Student: How does a helical minibinder hold on to a surface of strands and loops where tyrosine rings lie among charged and polar side chains? The target is a peptidase C-terminal archaeal/bacterial domain-containing protein from Acidobacteriota.

Target sequence: MAALLSGGSNAGAAAPGQCRGTDRTVVKRIKFAPGRTTAVVKDTVRLCTAHQYKLKARAEQKMSLHLATGKRTSMTLYTPSGDTLLDGDTDWEGELPETGDYYVHVGTDATARYTLEVTIR

Starting binder: MELTKKQKKVKELMQKKYSKEIEEATMDLKEMLQELKQMGMDDDFLHQMLAMFKSRIKKVKAAKAAA

Modelled complex:
Amino acid sequence: MAALLSGGSNAGAAAPGQCRGTDRTVVKRIKFAPGRTTAVVKDTVRLCTAHQYKLKARAEQKMSLHLATGKRTSMTLYTPSGDTLLDGDTDWEGELPETGDYYVHVGTDATARYTLEVTIR
Amino acid sequence: MELTKKQKKVKELMQKKYSKEIEEATMDLKEMLQELKQMGMDDDFLHQMLAMFKSRIKKVKAAKAAA
């Protein structure tokens, strides 16, 4: 049986089978190999779900993010304090403004495989 | 990892509290984060709520732009 999404949008009430954005977060792990500053993870993300990756880093370090994926999948980068450094894209590079746990959320409008690469120098 | 029973209750409360602001795309995400911190919720949960509400606001804005 093919999965069918009901038409229409309604911000006030959830309809069965309707995705109003991220409803669920799945915590994922990413590990740096010994002696490496780049970590890579591959996974599949589904509609209405975000994958959350936590990355410990220090202010003034440089972070590079690359998300290799299809058209409908993107990532959002949050600082420890909740500011947004990247909002729904596949590439980011910059100097980090805070020390603490950074969060990368991968989300999609259609189920897709992705490869996430993270470098912290 | 699934949300705990407490986290699910807090999620429901915040969804109800901010329902109007979400529909109007005027929600203050930093105010919401401060409230969650005062309730003693952990940072992982705070960021999960941030992502959820931000995603919903984006959907509302997209729907209004298409109208």

Tutor: It has to cover the rings while finding partners for the polar groups around them. At the start, the binder's third helix lies across target Y78, Y103 and H105, flanked by salt bridges. Every structure here is modeled, so each effect on binding is a prediction.

Student: After substitutions S55T and K58Q, does the binder bind more or less avidly?

Tutor: Much less avidly, the prediction says. Both sit in the third helix. Binder S55 rests against target G21 and T22 and hydrogen-bonds to the T22 backbone, whereas threonine makes no lasting contact. Binder K58's salt bridge to target D87 becomes a neutral hydrogen bond. Either loss could matter.

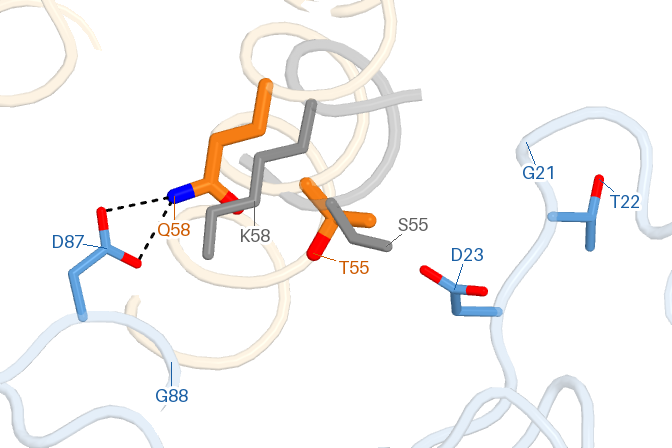
S55T and K58Q near target G21, T22, D23 and D87, with old side chains gray, new ones orange and target residues blue. Throughout, dashed lines are the polar contacts of just the one model drawn; the discussion ignores those that don't recur across predictions.

Student: If E23I goes into the binder, is the complex more or less stable?

Tutor: About equally stable, as modeled, so the start remains the current lead. This first-helix glutamate only grazes target A11 and G12, and isoleucine finds no regular partner, so little seems at stake.

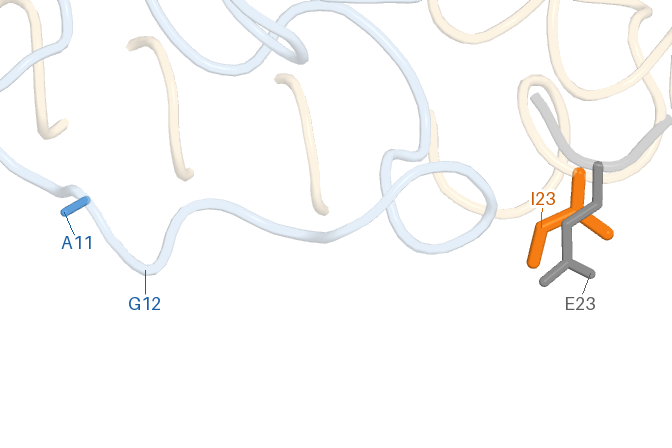
E23I beside target A11 and G12.

Student: Would a K11H, L33M candidate bind weaker or stronger than the current lead?

Tutor: Weaker, by prediction. Binder K11, in the first helix, hydrogen-bonds to the backbone of target D23, and the shorter histidine does not. In the second helix, leucine and methionine alike just brush target S81 and G82. The lost bond is a plausible cause, though it isn't isolated.

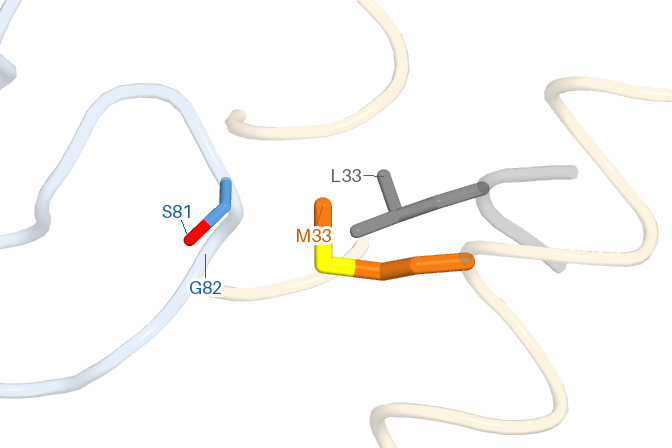
L33M beside target S81 and G82.

Student: Do E23Y and D44S make binding more or less avid?

Tutor: Far less avid, in the model. The tyrosine has no stable target contact. Binder D44, in the third helix, pairs with target K54 and hydrogen-bonds to target Y103; serine bonds to target Q52 instead. Since position 23 tolerates isoleucine, I suspect the missing carboxylate.

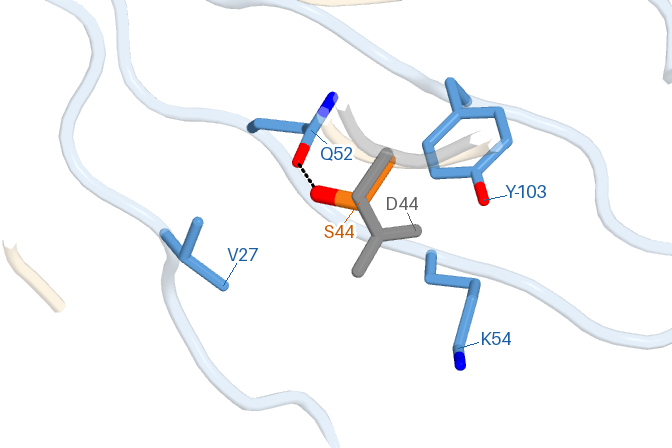
D44S with target V27, Q52, K54 and Y103.

Student: With M52A, is the complex more or less stable?

Tutor: Predicted to be far less stable. Methionine and alanine both only skim target T22 from the third helix, so direct contacts don't explain it. Binder Q48 does lose its hydrogen bond to target Q52, perhaps reflecting a shifted helix.

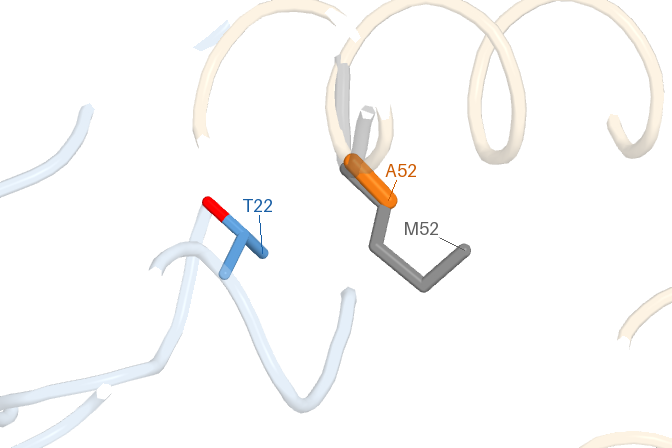
M52A near target T22.

Student: Would the I22V candidate be weaker or stronger?

Tutor: Stronger, the model suggests, and it becomes the current lead. Neither side chain at this first-helix position keeps contact with the target, though binder Q48 now packs against target Q52. Removing one carbon may subtly change how the helices settle.

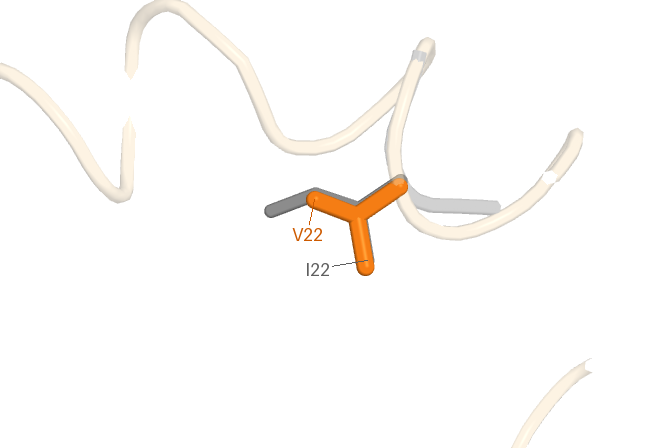
I22V, with no target residue near enough to draw.

Student: After M52E and K54H, is binding more or less avid?

Tutor: Neither; predicted binding looks unchanged, and the lead stays. Glutamate, like methionine, hardly reaches target T22. Binder K54, in the third helix, lies against target Y78 and forms a salt bridge with D87. Histidine hydrogen-bonds to both and packs against them and target T84. Those gains may be offset by hydrogen bonds lost from binder K11, D44 and Q48.

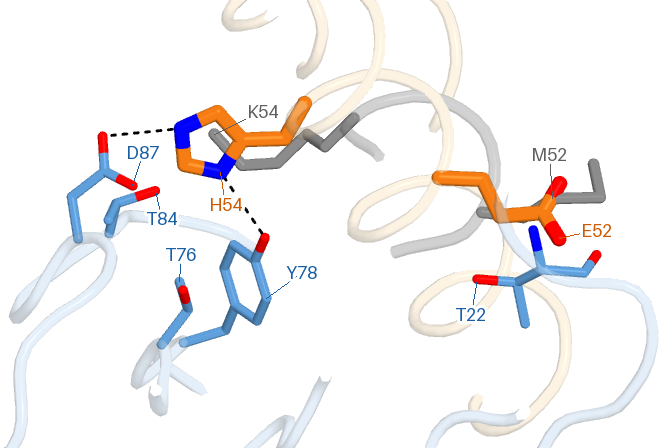
M52E and K54H with target T22, T76, Y78, T84 and D87.

Student: If D43F and S55Y go in, is the complex more or less stable?

Tutor: Far less stable, by prediction, with no reliable placement of the binder. Binder D43 only grazes target Y103, but S55 fits closely against target G21 and T22. A tyrosine there may be too bulky, although the phenylalanine could contribute.

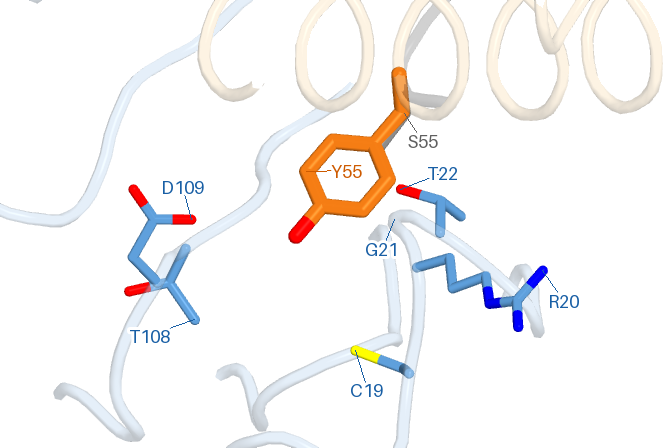
S55Y laid onto the earlier design's pose, near target R20, G21, T22 and D109.

Student: Would R56A bind weaker or stronger?

Tutor: Much weaker, the model indicates. In the current lead, this third-helix arginine lies against target R20 despite their like charges. Alanine removes the repulsion but also the packing, and binder K59 loses its salt bridge to target D109. The long side chain may help seat this end of the helix.

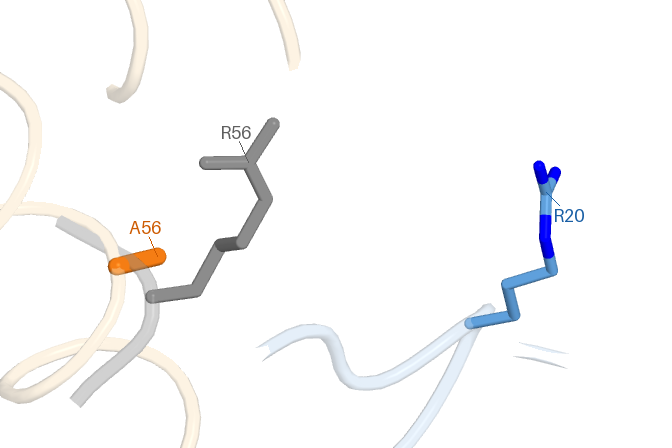
R56A beside target R20.

Student: After H47F, does the binder bind more or less avidly?

Tutor: Far less avidly, as computed. Binder H47, in the third helix, nestles against target Y78, P80 and Y103 and hydrogen-bonds to the T79 backbone. Phenylalanine keeps both tyrosines and adds target G82 and a backbone bond to Q52, but loses P80 and the T79 bond. Binder D44 and Q48 also let go of target Q52. In this setting, the ring seems to fit differently.

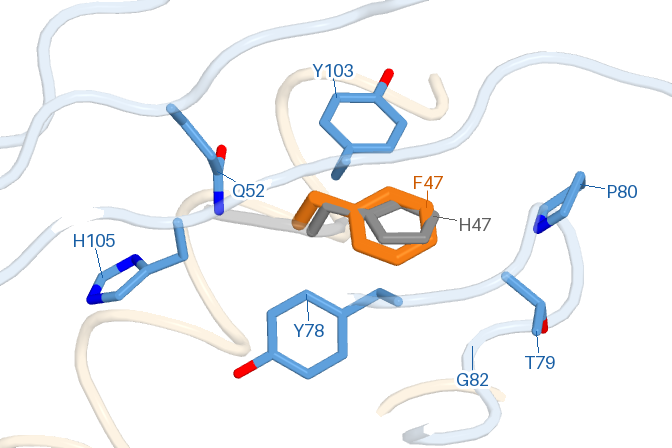
H47F among target Y78, T79, P80, G82 and Y103.

Student: Does M52K leave the complex more or less stable?

Tutor: Much less stable, in the prediction. The methionine has only slight contact with target T22, and the lysine candidate has no dependable pose, so contacts cannot tell us why.

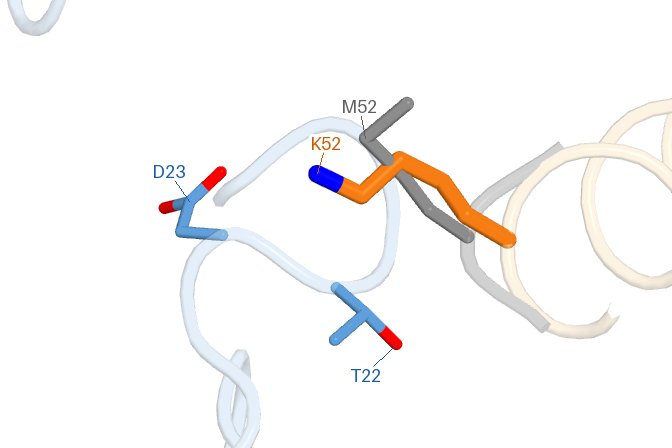
M52K near target T22 and D23.

Student: Would H47N with R56M be weaker or stronger?

Tutor: Predicted to be far weaker, with the binding arrangement uncertain. Asparagine removes the ring beside target Y78 and Y103, while methionine replaces the arginine lying against target R20. Either might be responsible.

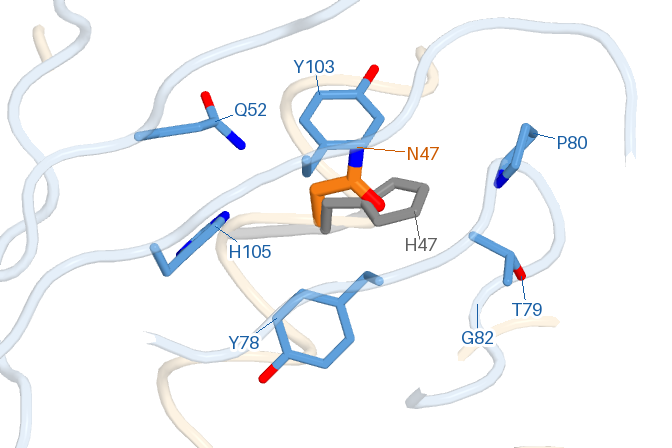
H47N laid onto the earlier design's pose, near target Y78, P80 and Y103.

Student: After H47Q and L50Y, is binding more or less avid?

Tutor: Much less avid, the model suggests, and it settles on no trustworthy complex. Position 47 again loses its ring. Binder L50, a helical turn away, fits against target Y78 and G82, where tyrosine might crowd the surface.

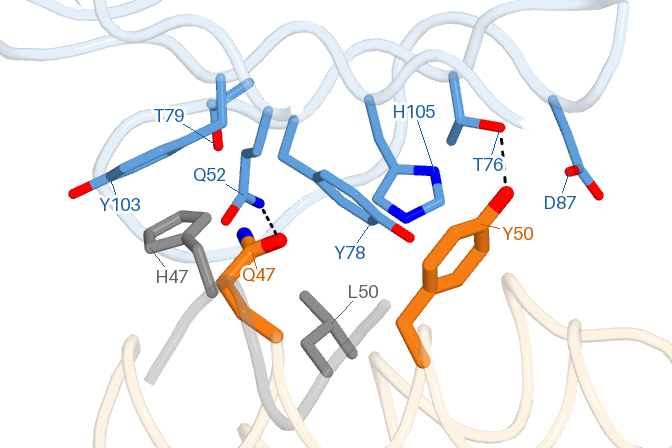
H47Q and L50Y near target T76, Y78, D87 and Y103.

Student: With D43E and K58A, is the complex more or less stable?

Tutor: Less stable, by prediction. The longer glutamate packs against target Y103 but brings its negative charge near target D101. Alanine gives up the salt bridge to target D87. Both look electrostatically unfavorable, and their shares can't be separated.

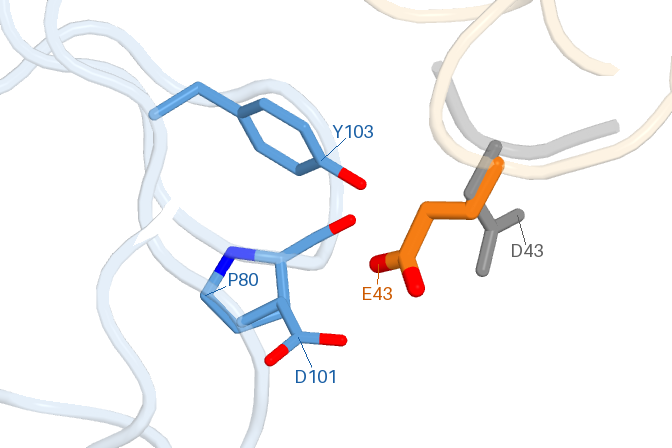
D43E with target P80, D101 and Y103.

Student: Would the E2P, M52R candidate bind weaker or stronger?

Tutor: Far weaker, as modeled, and without a credible pose. Binder E2, in the N-terminal loop, has no persistent target contact. The other failures at position 52 make arginine a suspect, but the proline isn't cleared.

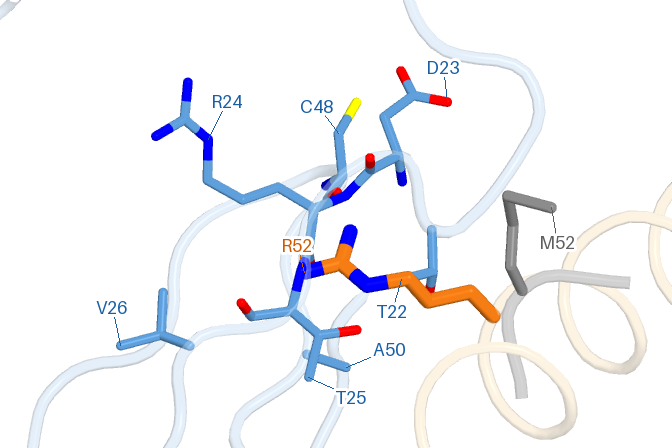
M52R laid onto the earlier design's pose, near target T22, D23, R24 and T25.

Student: After H47F and K54H together, is binding more or less avid?

Tutor: More avid, the prediction says, and both join I22V in the current lead. Phenylalanine gives up the bond to target T79 but now packs against Y78, G82, Y103 and also P80. Histidine replaces lysine's salt bridge with hydrogen bonds to target Y78 and D87, and packs against them and T84. Since H47F alone fares badly, the histidine probably helps seat the helix so that phenylalanine fits.

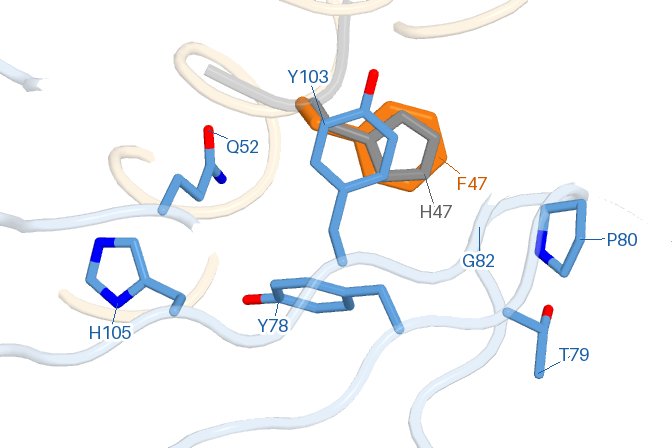
H47F with target Q52, Y78, P80, G82 and Y103.

Student: If Q48Y and M52K go in, is the complex more or less stable?

Tutor: More stable, as computed, making this the current lead. Tyrosine lies against target T25, as glutamine does, but offers a broader surface. Lysine forms a salt bridge with target D23, where this lead's methionine has no consistent contact, and binder M1 gains packing against target V27. M52K alone fails in the earlier lead, so its value presumably depends on the tyrosine, the changes at 47 and 54, or both.

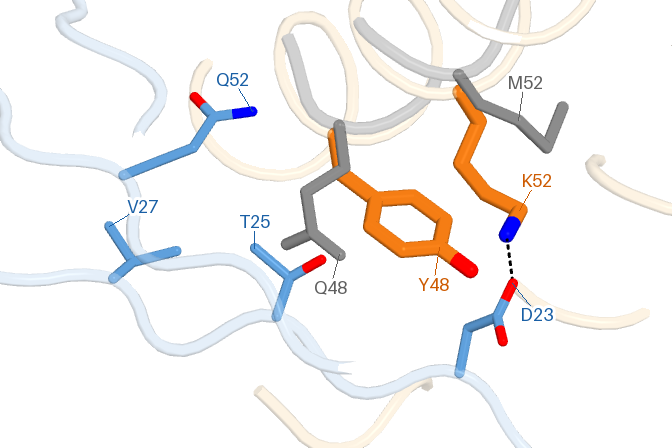
Q48Y and M52K with target D23, T25, V27 and Q52.

Student: Would A51M with K59R be weaker or stronger?

Tutor: Much weaker, by prediction, with no convincing docking. Binder A51 sits directly against target H105, while K59 has no regular partner in this lead. Methionine probably lacks room, though it isn't tested alone.

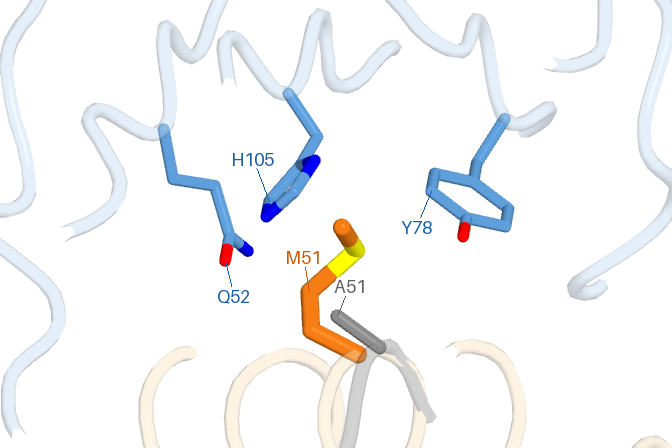
A51M near target Q52, Y78 and H105.

Student: After M1Y and F47N, is binding more or less avid?

Tutor: Far less avid, in the model, and the pose is uncertain. Binder M1 makes a backbone hydrogen bond with target T25 and touches V27, which tyrosine might disturb. Asparagine removes the ring that covers target Y78, P80, G82 and Y103, the likelier loss.

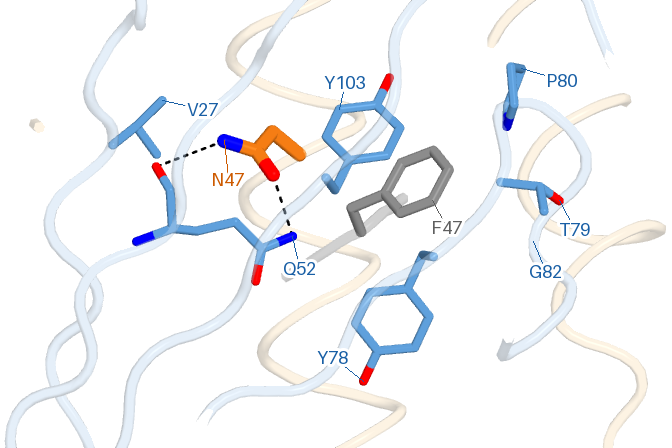
F47N among target Y78, P80, G82 and Y103.

Student: Which design comes out best overall?

Tutor: The one carrying I22V, H47F, Q48Y, M52K and K54H. It is predicted to bind far better than the start, with a confidently modeled interface.

Its sequence: MELTKKQKKVKELMQKKYSKEVEEATMDLKEMLQELKQMGMDDDFLFYMLAKFHSRIKKVKAAKAAA

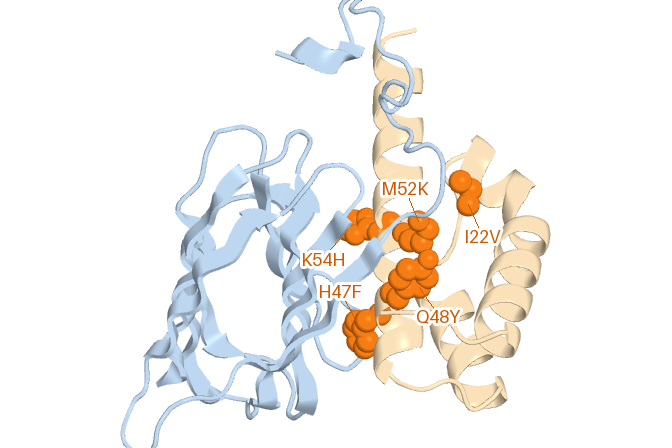
The whole final complex, with the target pale blue, the binder pale orange and side chains that differ from the start as orange spheres.

Student: So what does this target want from a binder?

Tutor: The predictions favor a helix laid across target Y78. Binder position 47 suits a ring against target Y78, P80 and Y103, with phenylalanine favored when histidine at 54 bonds to target Y78 and D87. Between them, the best design keeps leucine at 50 and a small alanine at 51, facing target H105.

Around that center, they favor complementary charges: binder D44 for target K54, binder K30 for target D83, and binder K58 for target D87. Binder K52 pairs with target D23, but is favored only alongside the other changes, including Y48 against target T25. Valine at binder 22 helps for reasons the contacts leave unclear.

They argue against ringless amides at binder 47, larger side chains at 50, 51 or 55, and removing the charge at 44 or 58, although all those lessons come from paired substitutions. Alanine at 52 or 56 is disfavored even alone. Above all, judge substitutions along this helix together, because one that is predicted to harm binding alone can belong in the best combination.